Scientist: What surface does this minibinder cover on ribosome-binding factor A from the Patescibacteria group?

The target sequence is: MSKRDQRLTEIIRELSAIFFSRQSNRQSLITVTAVESRERGGKAIILITVLPEDQEESALAFARRRLTDLRQYILENSRLGRVPFLKVMIDSGEKNRQKIDEIERKL

The 89-residue starting binder is: SREKERIIRQYQRFLREAIRRGTLDRDMAERLLEFLPNATDKDLRITRRIKRYIERRLREKLARAGDDEARRAALEASLRSLQEILASQ

In silico complex, binder last:
Amino acid sequence: MSKRDQRLTEIIRELSAIFFSRQSNRQSLITVTAVESRERGGKAIILITVLPEDQEESALAFARRRLTDLRQYILENSRLGRVPFLKVMIDSGEKNRQKIDEIERKL
Amino acid sequence: SREKERIIRQYQRFLREAIRRGTLDRDMAERLLEFLPNATDKDLRITRRIKRYIERRLREKLARAGDDEARRAALEASLRSLQEILASQ
């Protein structure tokens, strides 16, 4: 990953963390754990964790509804001339664990 | 279960000490402390991902600490404590 991509993703991670911390309710904790660059910096995937787990669907839906506002916030609070297309997804090691569990069950 | 309670107590101790040392965001740590007593097994799995994220951030801060000995010592203490918790899971 290029130094430009690393700088871009760190700016987005930091600002999205601030944005969601101000916008989340007290019933869930949203943590932005990573941002991944795609399409040569044309897309950024914001990975979040949510506690408690049973608030995950609600918090993800909330975060997705706020992406237009987040994009504007990043434009206003950074020196980025362009903000990539933003997407938010759950940061899940569960996909890897599910793969391992499936393999073990075939015994 | 007793193992779940031990994991929670270890994490609570880490969070309180990290607040005291100034090595972790206070608001995040306090929110986690409020949550942990009610954590399910699935929630604890999620907290493990957050622990790995915190470990990465501590390593990054330590790499950038330069020759500030007090700062380095605080970061190293938090990192050691967190790594012990991760190794025990």

Colleague: Its second and third helices lie across strands bearing leucines and threonines, bordered by polar and charged loops and helices. The structures and binding effects here are all model predictions, so experiments might show otherwise. Each step mutates the best binder so far, called the reference, and is compared with it.

Scientist: What happens with I to R at position 50, where isoleucine rests against target L51?

Colleague: That is expected to reduce affinity sharply, and no reliable binding arrangement emerges. A long, charged side chain probably suits this hydrophobic spot poorly.

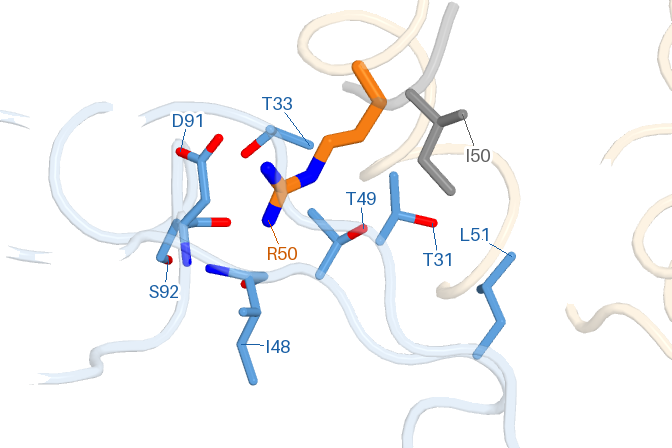
I to R at position 50, overlaid on the earlier pose, with the old side chain gray, the new one orange and target residues, including T49 and L51, blue. The close-ups each come from a single predicted structure, whose polar contacts are dashed; only those that persist from model to model count as bonds in the text.

Scientist: How about M to Y at position 28 with R to Q at position 45? The methionine grazes target L29 and T31, while the arginine has no lasting contact.

Colleague: The pair is expected to enhance affinity greatly and becomes the reference. Binder Y28 lies against both target residues and hydrogen-bonds to T31, while binder Q45 finds no steady partner. Tyrosine's ring and hydroxyl plausibly suit that mixed patch, but neither mutation is tested alone.

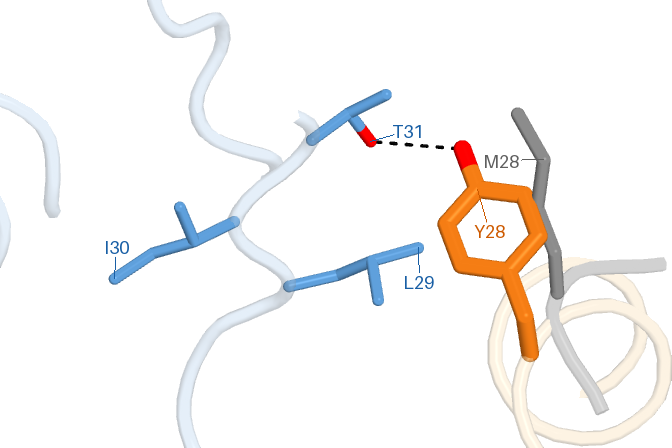
M to Y at position 28, with target L29, I30 and T31.

Scientist: And Y to F at position 53, whose ring sits on target T31 and T33?

Colleague: A large reduction in affinity is expected, so tyrosine stays. Phenylalanine keeps that packing, but the binder shifts and its K42 leaves target E53. The local contacts don't explain such a loss.

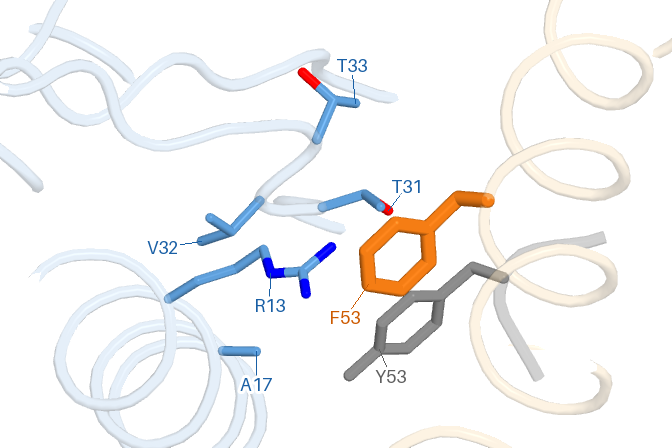
Y to F at position 53, with target R13, T31 and T33.

Scientist: What about E to Y at position 60? The glutamate forms a salt bridge with target R13.

Colleague: This step is expected to reduce affinity and is dropped. Tyrosine leans on target R13, the pose changes, and binder R31 loses target R26 and L29. Accommodating the bulky ring may disturb the rest of the interface.

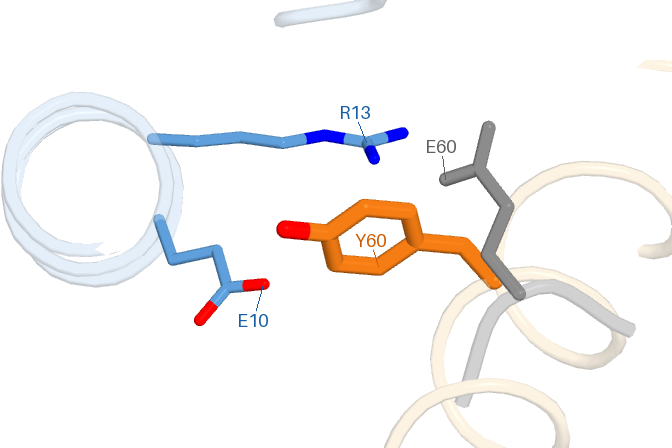
E to Y at position 60, with target E10 and R13 and the old binder overlaid on the new pose.

Scientist: And E to D at position 60, replacing that same bridging glutamate?

Colleague: Predicted affinity is about unchanged, and the reference stands. Aspartate makes no steady target contact, which suggests the salt bridge is dispensable.

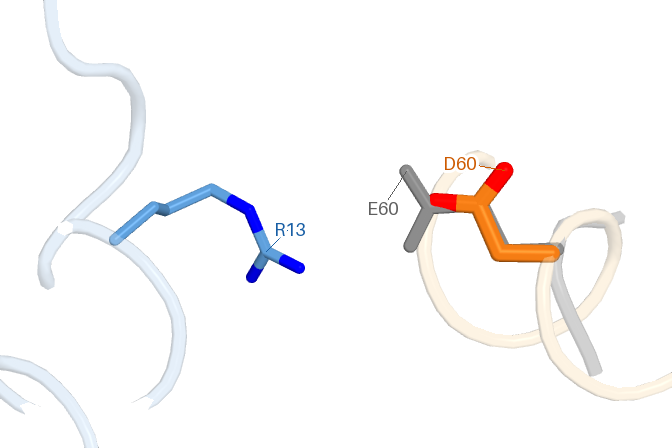
E to D at position 60, with target R13.

Scientist: Take I to D at position 46 with R to K at position 49. The isoleucine touches target L51 and E53, and the arginine touches target S92 and hydrogen-bonds to the backbone of D91.

Colleague: Together they are expected to reduce affinity, so neither is kept. Aspartate retains only target L51, and lysine moves to target Q98. Charge beside a leucine could be costly, as could losing the backbone bond, but the effects aren't separated.

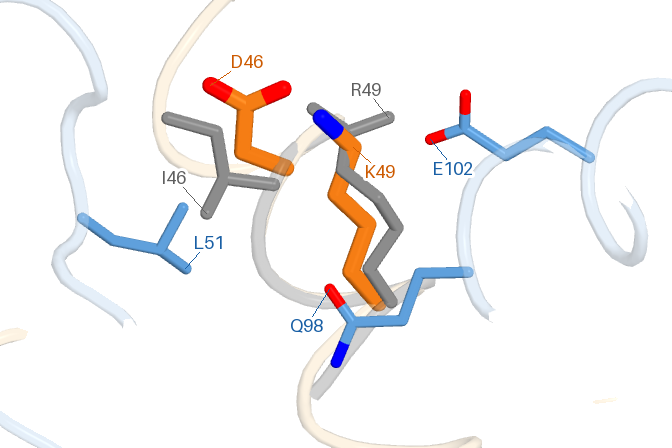
I to D at position 46 and R to K at position 49, with target L51, Q98 and E102 and the old binder overlaid on the new pose.

Scientist: What does R to Q at position 49 do alone, starting from those contacts with target D91 and S92?

Colleague: It is expected to enhance affinity, giving a new reference. Glutamine nestles against target T49 and D91, hydrogen-bonding to both the backbone and side chain of D91. Its shorter, neutral side chain seems to fit this polar edge.

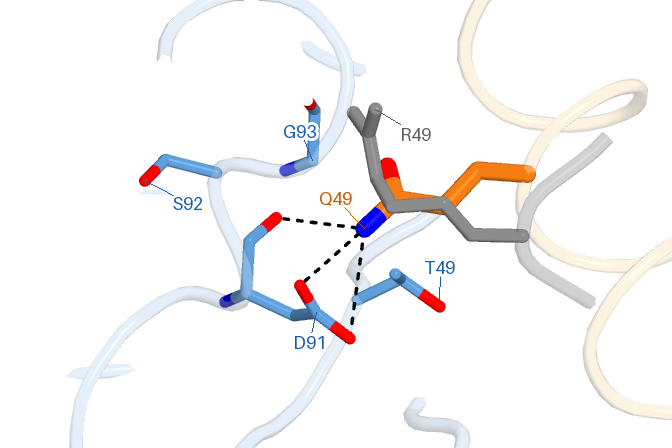
R to Q at position 49, with target T49, D91 and S92.

Scientist: And I to F at position 46? The isoleucine now meets target T49, L51 and E53.

Colleague: Expected affinity falls steeply, so isoleucine remains. Of those partners, phenylalanine holds only L51. The binder shifts, and its D43 loses a hydrogen bond to the backbone of target E53. The ring is probably too large.

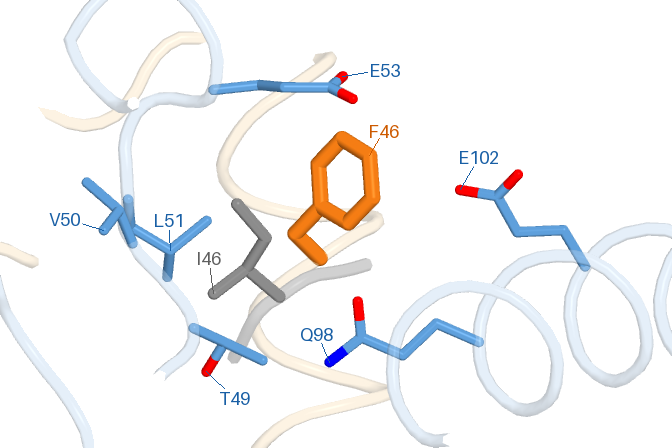
I to F at position 46, with target T49, L51 and E53.

Scientist: What of E to Y at position 34, where glutamate makes a salt bridge with target R26?

Colleague: The mutation is expected to reduce affinity substantially and is discarded. Tyrosine has no stable partner on the target, so the lost charge pairing likely matters here.

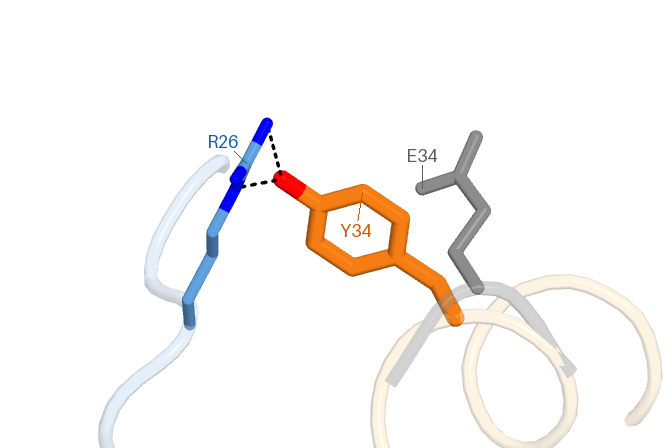
E to Y at position 34, with target R26 and the old binder overlaid on the new pose.

Scientist: How does T to Y at position 47 fare? The threonine touches target L51.

Colleague: Predicted affinity drops a long way, and threonine stays. The variant can't be placed on the target with confidence, perhaps because there is no room for a ring.

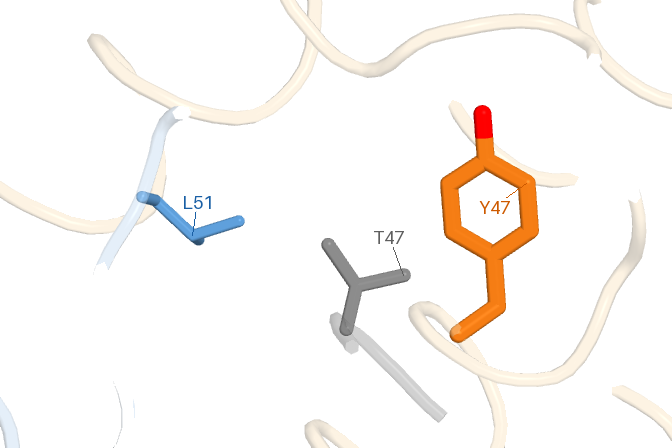
T to Y at position 47, overlaid on the earlier pose, with target L51.

Scientist: And K to F at position 51, where lysine has no persistent target contact?

Colleague: This is expected to enhance affinity and becomes the reference. Phenylalanine doesn't engage the target either, and binder T47 loses its contact with target L51. The contacts leave the gain unexplained.

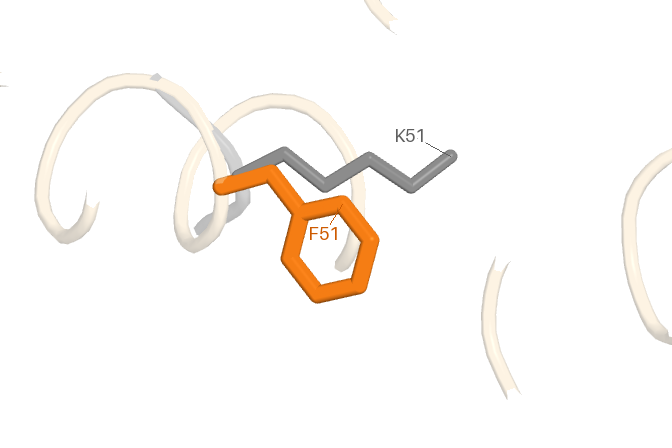
K to F at position 51, with no target residue near enough to draw.

Scientist: Consider Q to R at position 49 with Y to F at position 53. The glutamine holds target T49 and D91, while the tyrosine covers target T31 and T33 and now hydrogen-bonds to target R13.

Colleague: Affinity is expected to stay about level, so the reference holds. Arginine only brushes target D91 and G93, and phenylalanine lies against target R13, T31 and T33. Both residues fared worse earlier, so their effects apparently depend on the surrounding sequence.

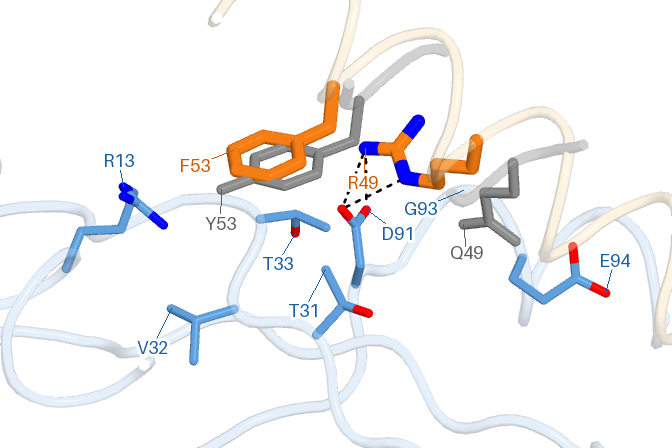
Q to R at position 49 and Y to F at position 53, with target R13, T31, T33 and D91.

Scientist: What about F to L at position 35? That ring spans target Q27, S28, L29, L51 and P52.

Colleague: Little change in affinity is predicted, and phenylalanine is retained. Leucine reaches just target L29 and L51, which may be the contacts that count most.

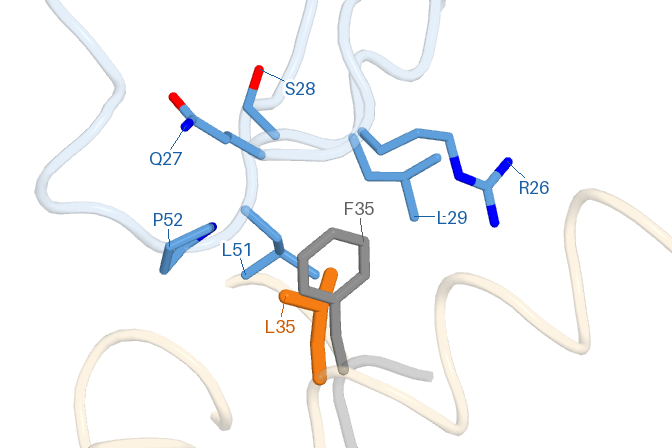
F to L at position 35, with target L29, L51 and P52.

Scientist: And F to W at position 35, on that same patch?

Colleague: Tryptophan is expected to reduce affinity markedly and isn't adopted. It keeps target L51 and P52 but misses L29, while binder R31, K42 and D43 lose some packing. The larger ring probably fits badly between the target leucines.

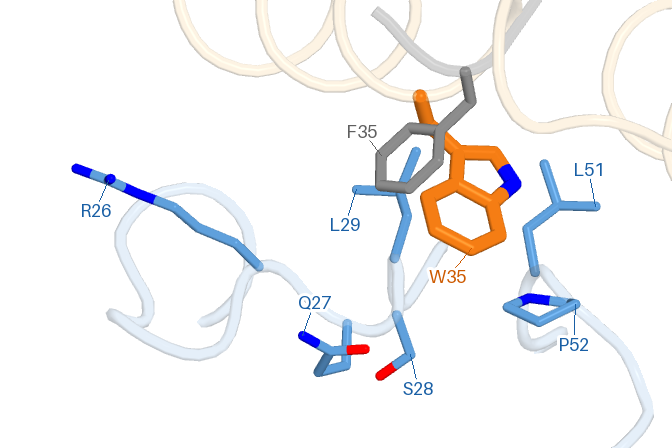
F to W at position 35, with target L29, L51 and P52.

Scientist: What follows from I to V at position 46, where isoleucine contacts target T49, L51 and E53?

Colleague: Expected affinity is much the same, leaving the reference in place. Valine gives up target T49 but keeps L51 and E53, so a smaller branched hydrophobic residue appears sufficient.

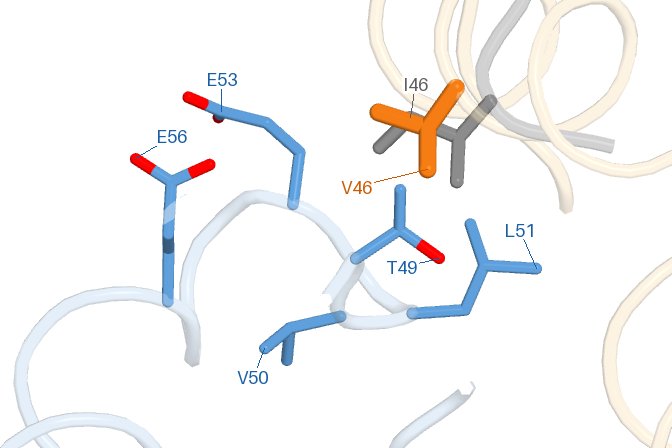
I to V at position 46, with target T49, L51 and E53.

Scientist: And Y to F at position 53 alone in this reference, where tyrosine bonds to target R13 and covers T31 and T33?

Colleague: No appreciable change in affinity is expected, and tyrosine stays. Phenylalanine packs against all of them. That R13 contact, absent when this mutation fared badly, may help explain the difference.

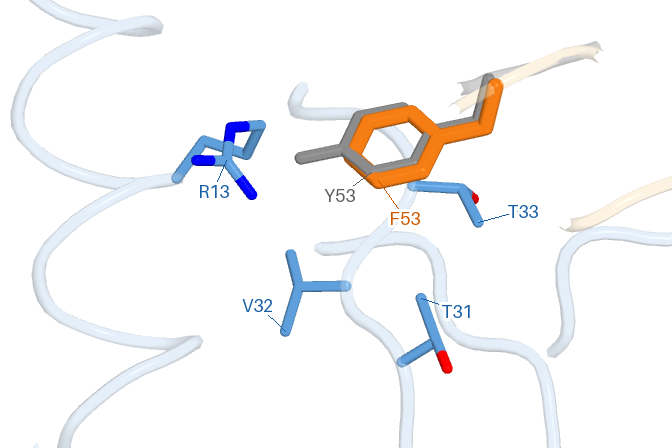
Y to F at position 53, with target R13, T31 and T33.

Scientist: How about Y to N at position 28 with I to T at position 46? The tyrosine engages target L29 and T31, and the isoleucine target T49, L51 and E53.

Colleague: This step is expected to reduce affinity heavily and is rejected. Asparagine has no steady target contact, while threonine touches target T49 and L51 and hydrogen-bonds to target K95. Lost hydrophobic coverage is a plausible cause, though neither mutation can be singled out.

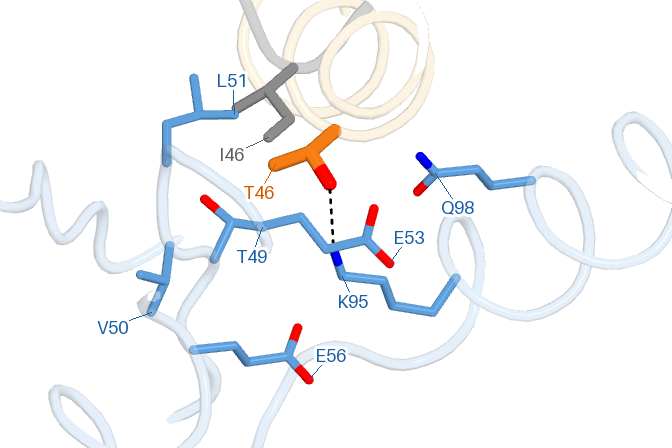
I to T at position 46, with target T49, L51 and K95.

Scientist: Which design comes out best?

Colleague: The one carrying M to Y at position 28, R to Q at positions 45 and 49, and K to F at position 51. Together these are expected to enhance affinity greatly over the start, and the modelled interface is confident.

Its sequence is: SREKERIIRQYQRFLREAIRRGTLDRDYAERLLEFLPNATDKDLQITRQIFRYIERRLREKLARAGDDEARRAALEASLRSLQEILASQ

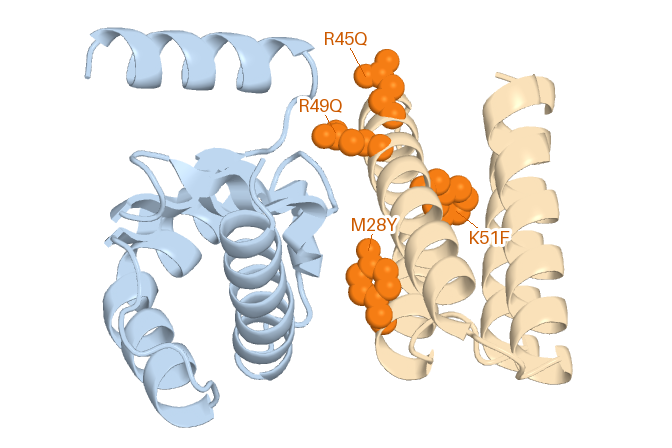
The whole final complex, with the target pale blue, the binder pale orange and side chains that differ from the start as orange spheres.

Scientist: So what does this target want from a binder?

Colleague: The predictions favor well-sized hydrophobic side chains over target L29 and L51: phenylalanine or leucine at binder position 35, isoleucine or valine at 46, and isoleucine at 50. Around that core they favor glutamate at 34 facing target R26, and tyrosine at 28 bonding to target T31, though its gain comes paired with glutamine at 45.

Glutamine at binder position 49 suits target D91, although arginine does about as well alongside binder F51 and F53. At 53, tyrosine is the safer ring, since phenylalanine is tolerated only in some backgrounds. Phenylalanine at 51 is favored without an evident contact.

The predictions disfavor large rings at binder positions 46, 47 and 60, tryptophan at 35, tyrosine at 34 and arginine at 50. Polar replacements at 46 and asparagine at 28 are also suspect, though they appear only in paired mutations.